# Stepwise mutation of a nanobody against an Enterobacterales HNH nuclease domain-containing protein

Target, HNH nuclease domain-containing protein from Enterobacterales: MAVVPRLNAPSKKMIWQYWIDNGIQRGLDDTRYDNACDFNVCVCCGRESSKLERAHIIPHSLGGSNDVSNYILLCSKCHRESPDIANETALIEWMNEQPTEMESLLRLIQQEMDKYNKETQMTVNEIFIKEIFSELFKKAGTHGGRYSDATKVYIIREALKKIFIQTI

Starting nanobody, numbered sequentially as shown: QVQLVESGGGLVQAGGSLRLSCAASGSISNIISMGWYRQAPGKQRELVAAISSSGNITYADSVKGRFTLSRDNAKNTVYLQMNSLKPEDTAVYYCNVQKNRAYWGQGTQVTVSS

This is the structural model for those sequences.
């Protein structure tokens, strides 16, 4: 699936303004609406990108219109993974079920803490954030590519070892 | 965002029981954990009990064996059954949901008289 530029397609600014004004009424949950309010953020996953695509809600090949209401700003990965069917609500419902990048990371951290935490009984929201995120940024490349879940898990485990060695 | 509605607090005699509930609504997909914290006057807010999305339950040592946390996934609700209550359990109890950030309820007062 590829974004196809169109002569009369609405601008990114017009699409962005539409979703600020109408996103809740169109069915965005609070998370997607918060994403939509930022011009350079993928509505689905929350990743900042200067290369957001003007994704059709209903593809033109399936009868989708050129109205601004038929477009939404997505990163290439989320656009590629989104439903491609003639149903006005399918994409929005799918998005509302997707984790954001932050939620996906926090879930991995909690899962690893659950395995480690039989003796420490901590939750993800207190000590981990400073130490875990610091370790992830030290090991991440400067260009922002996505890391596999396996890479994230390895980094999280190393950071948890440091935290618990220091506290025990 | 996530909205939290707490209920079930009140006044009870030592040795008694209360059941707290917290219903989550709004953007509730992908919740990482739900649970309860409490804050007594002059003290810091402390964890009471939390359940992660994998079903792992964590209890504070001071409440183990007396309090039971449970979750009804169909209603997106967690319950805290508080048995054998002691005066030191007196506090404002806050529902907590961890998602992209921590969300907090308005709090419900639990008072245990001697």
């Amino acid at each position: 699936m590829a974004v196809v530029p169109r002569l009369n397609a609405p601008s990114k600014k017009m699409i962005w303004q539409y979703w600020i004004d109408n996103g809740i009424q169109r069915g965005l949950d609070d998370t997607r609406y918060d994403n939509a309010c930022d011009f350079n953020v993928c509505v689905c996953c929350g990743r900042e990108s200067s290369k957001l695509e003007r994704a059709h809600i209903i593809p033109h090949s399936l009868g989708g219109s050129n109205d601004v209401s038929n477009y939404i700003l997505l990163c290439s990965k989320c656009h590629r993974e989104s439903p491609d069917i003639a149903n006005e609500t399918a994409l929005i419902e799918w998005m509302n079920e997707q984790p954001t990048e932050m939620e996906s990371l926090l879930r991995l951290i909690q899962q690893e803490m659950d395995k480690y935490n039989k003796e420490t009984q901590m939750t993800v929201n207190e000590i981990f954030i400073k130490e875990i995120f610091s370790e992830l940024f030290k090991k991440a490349g400067t260009h922002g590519g996505r890391y596999s879940d396996a890479t994230k898990v390895y980094i999280i485990r190393e950071a948890l070892k440091k935290i618990f060695i220091q506290t025990i | 965002q996530v909205q939290l509605v707490e209920s079930g607090g009140g006044l009870v005699q030592a040795g008694g029981s209360l059941r707290l509930s917290c219903a989550a609504s709004g953007s509730i997909s992908n919740i990482i954990s739900m649970g309860w914290y409490r804050q007594a006057p002059g003290k810091q807010r402390e964890l009471v009990a939390a359940i992660s999305s994998s079903g792992n339950i964590t209890y504070a040592d001071s409440v183990k064996g007396r309090f039971t946390l449970s979750r009804d996934n169909a209603k997106n609700t967690v319950y805290l059954q508080m048995n054998s209550l002691k005066p030191e359990d007196t506090a404002v109890y806050y529902c907590n949901v961890q998602k992209n950030r921590a969300y907090w309820g308005q709090g419900t007062q639990v008072t245990v008289s001697s």

All structures and binding effects described here were computed; none was measured.

## Asn100 to Gly, Arg101 to Leu

Both mutations fell in CDR3. In the starting design, the first incumbent, Asn100 packed against target Glu103 and Arg101 formed a salt bridge with target Asp34. The variant ranked far worse, and the incumbent was kept. No reliable placement was obtained for either new residue. Glycine has no side chain to pack and leucine no charge to pair with Asp34, which may account for the loss.

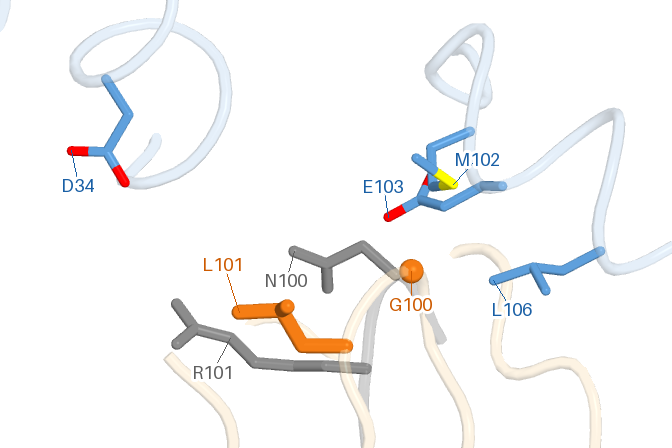
Close-up of Asn100 to Gly and Arg101 to Leu near target Asp34, Met102, Glu103 and Leu106, with the old side chains gray, the new ones orange and the target's residues blue. Throughout, dashed lines are the polar contacts of just the one model drawn; the discussion ignores those that don't recur across predictions.

## Ile32 to Leu, Ser54 to Arg, Thr58 to Val

Ile32, in CDR1, lay against target Leu106, Arg107 and Gln110. In CDR2, Ser54 hydrogen-bonded to target Asp114, and Thr58 packed on target Gln121. Together the three mutations were predicted to impair binding, so the incumbent stayed. The variant's pose was too uncertain to read new contacts. Arginine's charge should suit Asp114, so the old contacts do not readily explain the result.

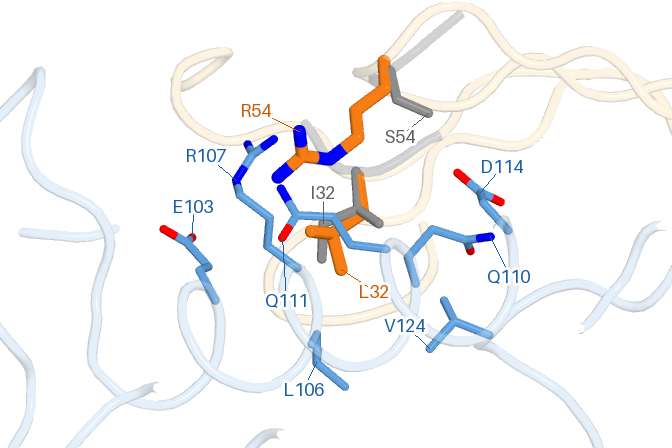
Close-up of Ile32 to Leu and Ser54 to Arg, laid onto the earlier design's pose, near target Glu103, Leu106, Arg107, Gln110, Gln111, Asp114 and Val124.

## Ile28 to Thr, Ile32 to Leu, Thr58 to Val

This variant paired the same changes at 32 and 58 with one at Ile28, a CDR1 residue that had no steady contact with the target. Ile32 still covered target Leu106, Arg107 and Gln110, and Thr58 target Gln121. Computed binding went down sharply, and the incumbent was retained. The model did not settle on a trustworthy pose. Leucine is as greasy as isoleucine but differently shaped, and a poorer fit at 32 is one possibility; the contacts do not settle it.

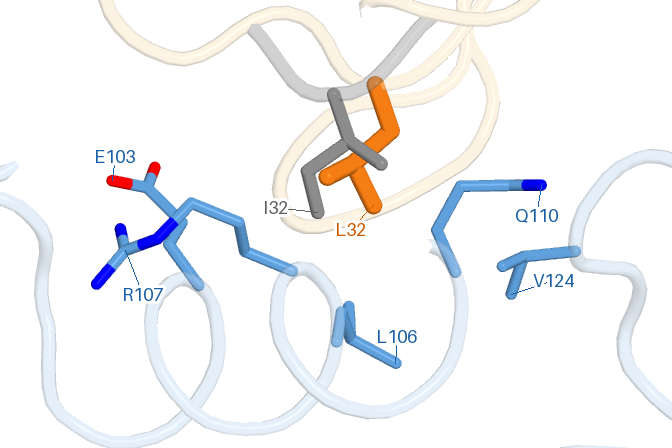
Close-up of Ile32 to Leu near target Glu103, Leu106, Arg107, Gln110 and Val124.

## Ile32 to Leu, Lys99 to Asp

Here the change at Ile32, which packed on target Leu106, Arg107 and Gln110, was joined by one in CDR3. Lys99 made a salt bridge with target Glu103, packed against it, and hydrogen-bonded to target Thr31. The modelled interaction became much weaker, and the incumbent stood. The new contacts could not be placed with confidence. Aspartate would set a negative charge against Glu103, a likely contributor, though the variant does not separate the two mutations.

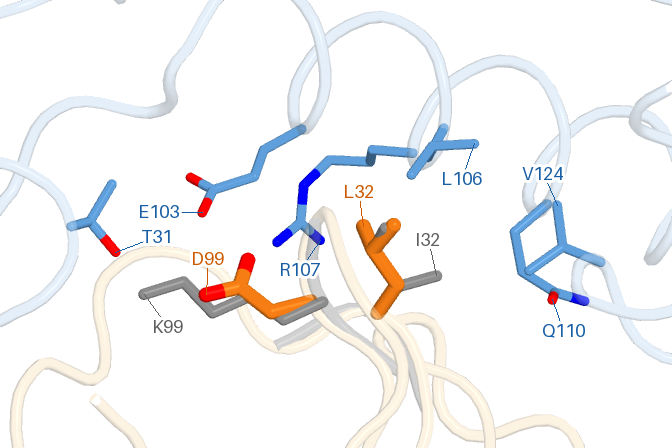
Close-up of Ile32 to Leu and Lys99 to Asp, laid onto the earlier design's pose, near target Thr31, Glu103, Leu106, Arg107, Gln110 and Val124.

## Ser53 to Ile, Thr58 to Ile, Lys99 to Asn

Two CDR2 mutations accompanied another at Lys99. Ser53 only grazed target Arg107, Thr58 packed on target Gln121, and Lys99 held its salt bridge with target Glu103 and its hydrogen bond to target Thr31. The combination was predicted to be strongly harmful, leaving the incumbent in place. Its pose was unreliable. Asparagine is polar but uncharged, so the lost charge pairing with Glu103 may have mattered.

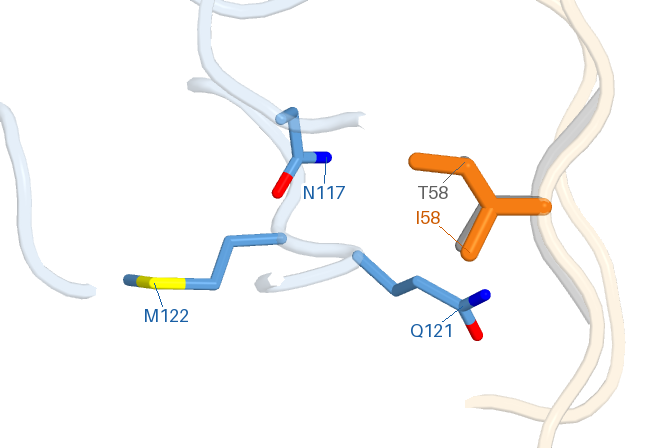
Close-up of Thr58 to Ile, laid onto the earlier design's pose, near target Asn117, Gln121 and Met122.

## Ile28 to Thr, Ser54 to Lys

Ile28 made no steady contact with the target, whereas Ser54 hydrogen-bonded to target Asp114. The variant ranked far worse, and the incumbent was not replaced. No dependable pose emerged. Lysine's positive charge might have been expected to complement Asp114, so charge alone does not explain this result, nor do the earlier contacts.

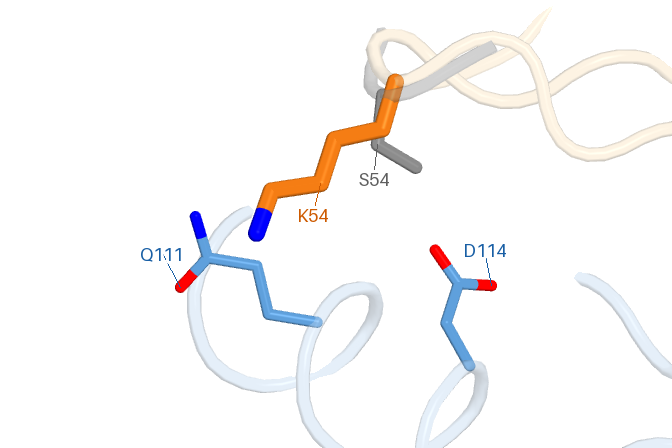
Close-up of Ser54 to Lys near target Gln111 and Asp114.

## Ser29 to Glu, Asn30 to Ser, Ile31 to Thr

These were three neighbors in CDR1. Ser29 hydrogen-bonded to target Glu97 and to the backbone of target Asn96. Asn30 used its side chain to hydrogen-bond to the backbones of target Glu97 and Gln98, packed on target Pro99, and made a backbone hydrogen bond to target Arg107, which Ile31 merely brushed. Binding was predicted to be severely impaired, and the incumbent was kept. The variant could not be placed reliably. Glutamate at 29 would bring like charge toward Glu97, a plausible part of the penalty.

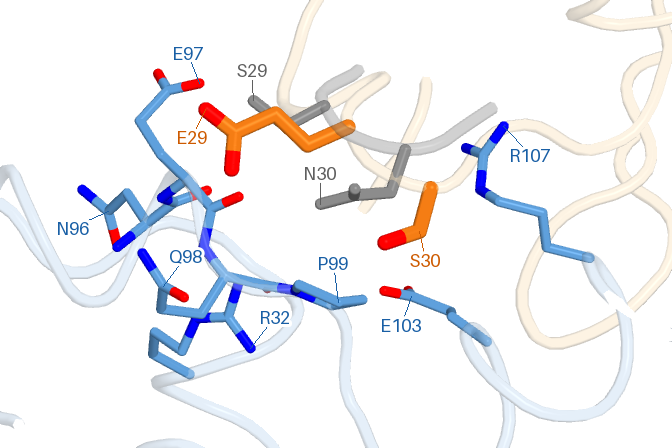
Close-up of Ser29 to Glu and Asn30 to Ser, laid onto the earlier design's pose, near target Arg32, Asn96, Glu97, Gln98, Pro99, Glu103 and Arg107.

## Ser53 to Gly, Lys99 to Ala, Asn100 to Tyr

Ser53 touched target Arg107 only lightly. Lys99 provided the salt bridge to target Glu103 and a hydrogen bond to target Thr31, and Asn100 also packed on Glu103. Computed binding dropped by a large margin, so the incumbent remained. The model offered no firm contacts for the replacements. Alanine cannot replace lysine's charge, and tyrosine is much bulkier than asparagine; either could have contributed.

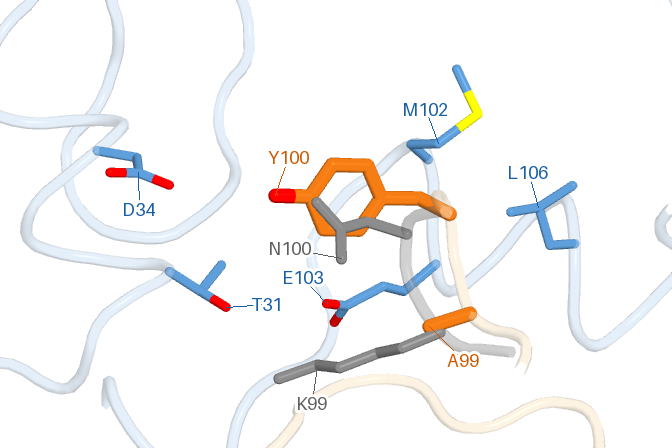
Close-up of Lys99 to Ala and Asn100 to Tyr, laid onto the earlier design's pose, near target Thr31, Asp34, Met102, Glu103 and Leu106.

## Ser29 to Arg, Asn30 to Leu

This variant returned to the CDR1 pair that hydrogen-bonded around target Asn96, Glu97 and Gln98, with Asn30 also packing on target Pro99. The modelled interaction weakened greatly, and the incumbent was retained. No confident new contacts could be assigned. Arginine could in principle suit Glu97, but leucine cannot make the side-chain hydrogen bonds of Asn30, and that loss may have outweighed any gain.

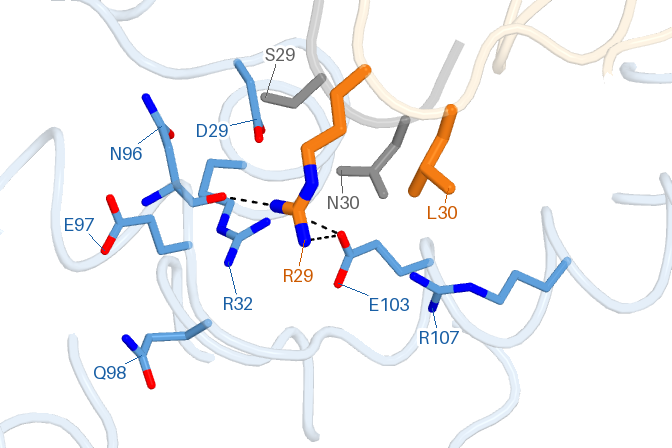
Close-up of Ser29 to Arg and Asn30 to Leu near target Asp29, Arg32, Asn96, Glu97, Gln98, Glu103 and Arg107.

## Ile28 to Thr, Ser29 to Phe

Ile28 had no steady target contact, while Ser29 hydrogen-bonded to target Glu97 and to the backbone of target Asn96. The pair was predicted to improve binding, and the variant became the new incumbent. Thr28 still made no steady contact. Phe29 gave up the serine's hydrogen bonds and packed on Glu97 instead; the pose shifted, and Thr58 lost its packing on target Gln121. The larger aromatic surface of Phe29 may have compensated, although the two mutations were not separated.

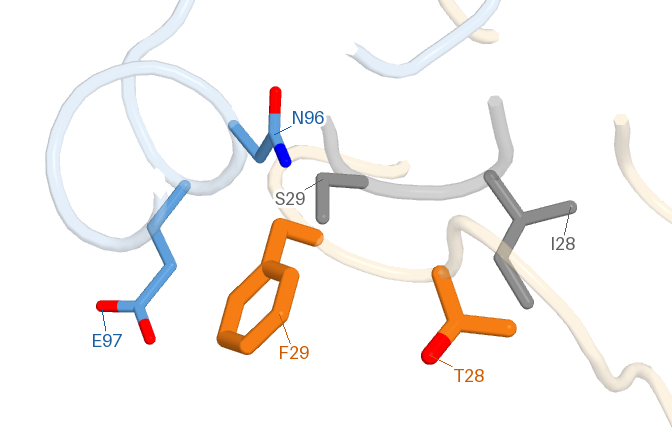
Close-up of Ile28 to Thr and Ser29 to Phe near target Asn96 and Glu97.

## Ile32 to Lys, Ala102 to Ile

Ile32 in CDR1 packed on target Leu106, Arg107 and Gln110; Ala102 in CDR3 had no steady contact. The variant ranked far worse than the new incumbent, which was kept. Its pose could not be trusted. Lysine would place a charge beside Leu106 and near the like-charged Arg107, a reasonable explanation for at least part of the drop.

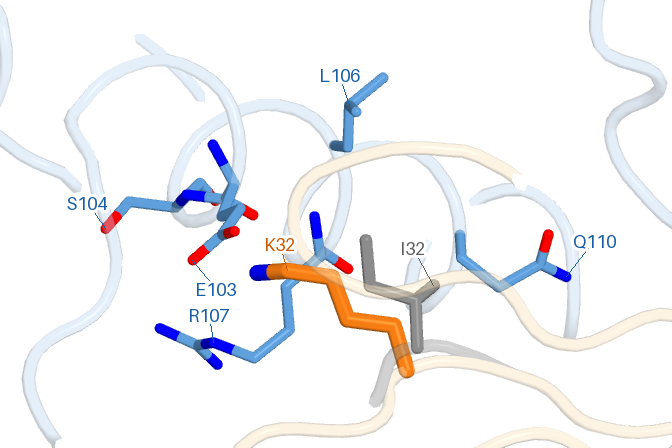
Close-up of Ile32 to Lys, laid onto the earlier design's pose, near target Glu103, Ser104, Leu106, Arg107 and Gln110.

## Asn56 to Ala, Gln98 to Thr

Asn56 in CDR2 packed on target Asp114, and Gln98 in CDR3 skimmed target Met122 and Asn125. Computed binding went down, and the incumbent held its place. Ala56 still packed on Asp114, while Thr98 made only light contact, now with target Leu106 and Ile129, in a shifted pose. These modest contact changes do not clearly explain the decline.

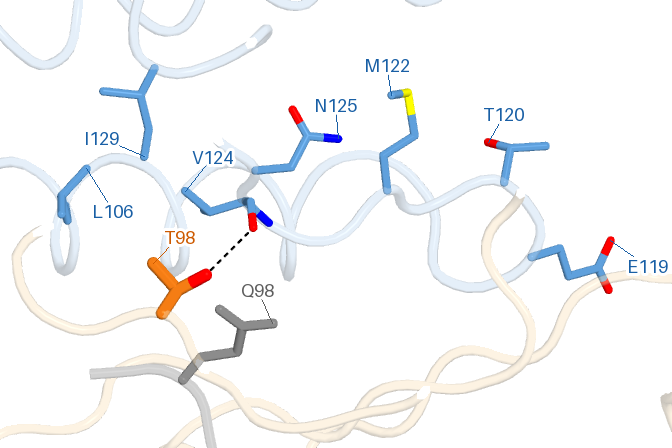
Close-up of Gln98 to Thr near target Leu106, Glu119, Thr120, Met122, Val124, Asn125 and Ile129.

## Ser52 to Tyr, Ser53 to Thr, Ser54 to Pro

Three consecutive CDR2 serines were replaced. Ser52 and Ser54 each hydrogen-bonded to target Asp114, and Ser53 lightly touched target Arg107. The changes were predicted to be very harmful, so the incumbent was retained. No credible placement was found for the variant. Proline lacks the hydroxyl of Ser54, and tyrosine is far larger than Ser52, so the polar contacts with Asp114 may have been disrupted.

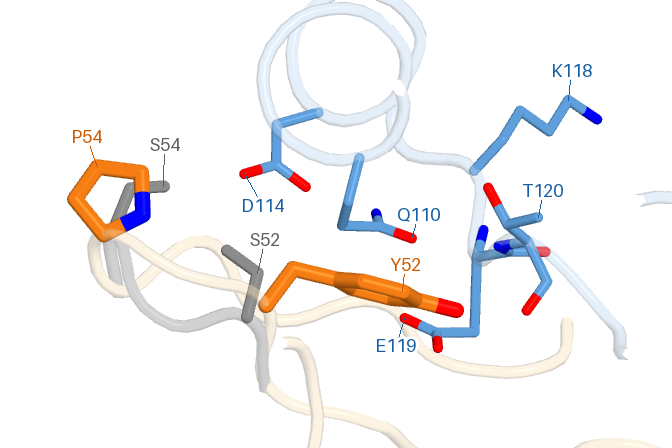
Close-up of Ser52 to Tyr and Ser54 to Pro, laid onto the earlier design's pose, near target Gln110, Asp114, Lys118, Glu119 and Thr120.

## Ser33 to Asp, Asn56 to Asp

Ser33, in CDR1, had no steady target contact; Asn56, in CDR2, packed on target Asp114. The modelled interaction became far weaker, and the incumbent stayed. The new side chains could not be located with confidence. Aspartate at 56 would face Asp114 with the same charge, which probably counted against the variant, though the change at 33 may have contributed.

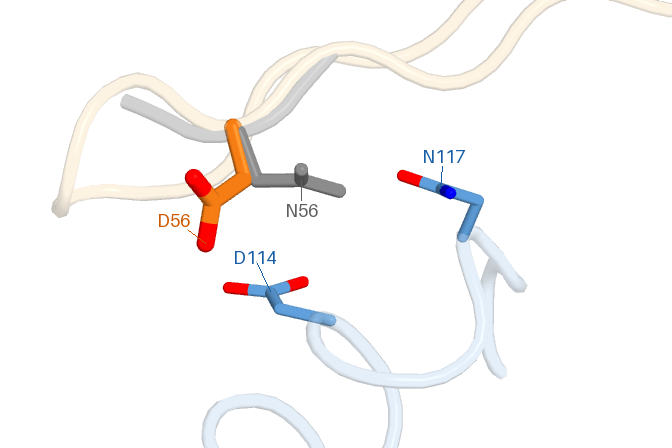
Close-up of Asn56 to Asp, laid onto the earlier design's pose, near target Asp114 and Asn117.

## Phe29 to Pro, Thr58 to Val

In the incumbent, Phe29 packed on target Glu97 and Thr58 on target Lys118 and Glu119. The variant ranked worse and was not carried forward. Pro29 only skimmed target Asn96 and Glu97, and Val58 packed on target Asn117. The pose shifted, and binder Leu47 gained packing on target Thr123. That gain evidently did not compensate; the smaller, non-aromatic proline may have covered Glu97 less well.

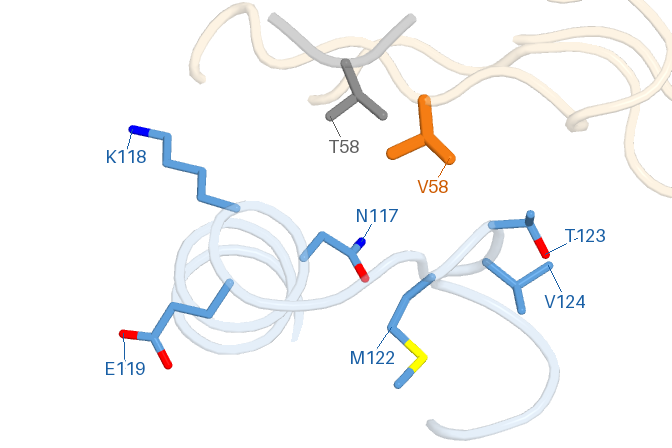
Close-up of Thr58 to Val near target Asn117, Lys118, Glu119, Met122, Thr123 and Val124.

## Ser33 to Asn, Gln98 to Leu, Ala102 to Glu

Ser33 and Ala102 had no steady contacts, and Gln98 only grazed target Met122 and Asn125. Computed binding went up, and this variant became the incumbent. In a shifted pose, Asn33 hydrogen-bonded to target Gln110 and the backbone of target Val124, and Leu98 packed on target Val124 and Ile129. Glu102 packed on target Asn125 and Glu126 and hydrogen-bonded to the latter's backbone, despite lying close to its like charge. The added polar and greasy contacts plausibly helped together; their shares are unknown.

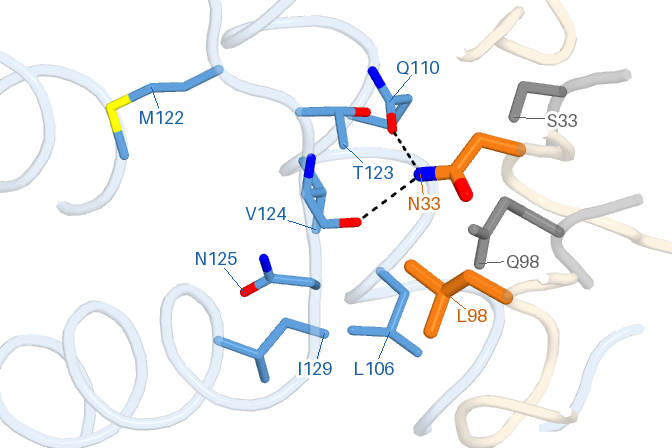
Close-up of Ser33 to Asn and Gln98 to Leu near target Leu106, Gln110, Met122, Thr123, Val124, Asn125 and Ile129.

## Asn30 to Pro, Tyr59 to Ser

Asn30 in CDR1 now packed on target Pro99, while Tyr59 in CDR2 just brushed target Gln121. Binding was predicted to suffer a large loss, and the incumbent was kept. No reliable pose was available. Proline restricts the backbone, which may not suit this loop, but the contacts alone cannot assign the cause.

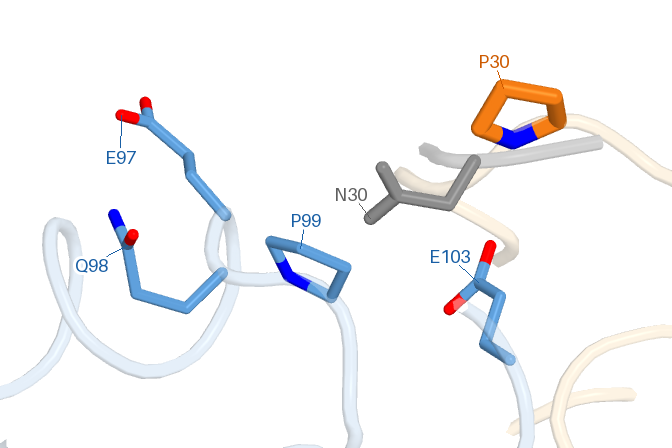
Close-up of Asn30 to Pro near target Glu97, Gln98, Pro99 and Glu103.

## Tyr59 to Lys, Leu98 to Val

Tyr59 made slight contact with target Gln121, and Leu98 packed on target Val124 and Ile129. The variant ranked far worse, leaving the incumbent unchanged. Lys59 still only grazed Gln121. Val98 lost Ile129 and made light contact with target Leu106 and Val124. Valine's shorter side chain may have filled this greasy patch less well, though so large a drop is not fully explained by the contacts.

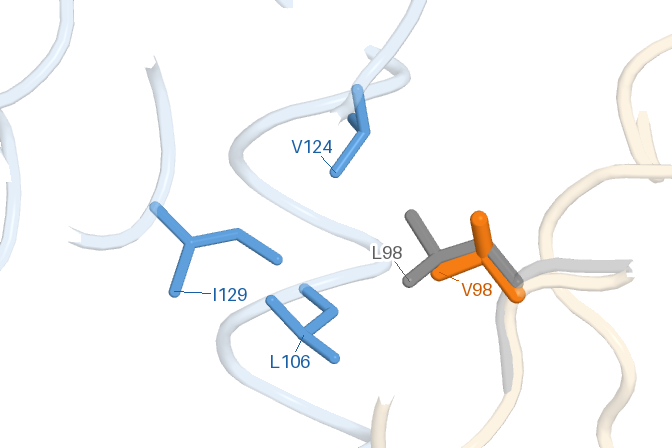
Close-up of Leu98 to Val near target Leu106, Val124 and Ile129.

## The best design

The best-ranked design was the last incumbent, carrying Thr28, Phe29, Asn33, Leu98 and Glu102. It ranked far better than the starting nanobody, and its predicted interface was confident.

Final design: QVQLVESGGGLVQAGGSLRLSCAASGSTFNIINMGWYRQAPGKQRELVAAISSSGNITYADSVKGRFTLSRDNAKNTVYLQMNSLKPEDTAVYYCNVLKNREYWGQGTQVTVSS

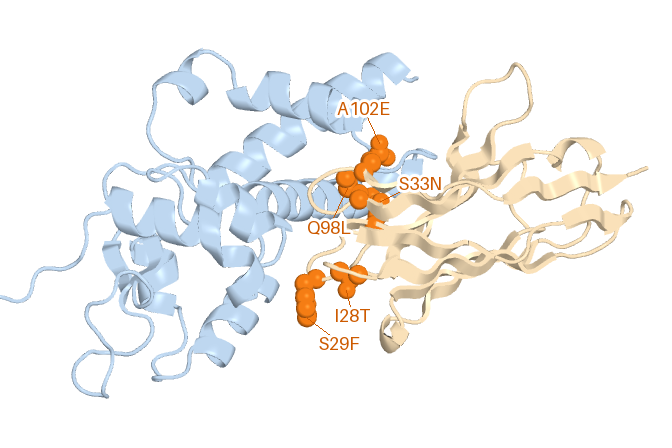
The whole final complex, with the target pale blue, the binder pale orange and the side chains that differ from the start shown as orange spheres.

## What this target wants from a binder

Every variant combined mutations, so these lessons describe what the predictions favor, not proven single-residue effects.

The predictions favor a greasy side chain at binder position 32, over target Leu106, Arg107 and Gln110. Isoleucine was never bettered there: leucine and lysine appeared only in losing combinations. At position 98, leucine reached target Val124 and Ile129, while variants with threonine or valine made lighter contacts and ranked lower.

Charge matters most plainly near target Glu103. Lys99 formed a salt bridge with it, and every variant replacing that lysine, with aspartate, asparagine or alanine, ranked far worse. Neighboring Asn100 packed on the same glutamate, and neither glycine nor tyrosine appeared in a successful variant.

Around target Asp114, small polar residues at 52, 54 and 56 are favored. An acidic residue at 56 is best avoided, yet adding positive charge at 54 brought no predicted benefit either.

In CDR1, the predictions favor phenylalanine at 29, introduced alongside Thr28, and asparagine at 30, against target Pro99. Proline at either position accompanied a loss. Asparagine at 33 offered hydrogen bonds to target Gln110 and the backbone of Val124.

Glu102 belongs to the best design, but its closeness to target Glu126 leaves its own value in doubt. Position 58 seems best left as threonine, which packed on target Gln121 in the final model; valine and isoleucine appeared only in variants that ranked lower.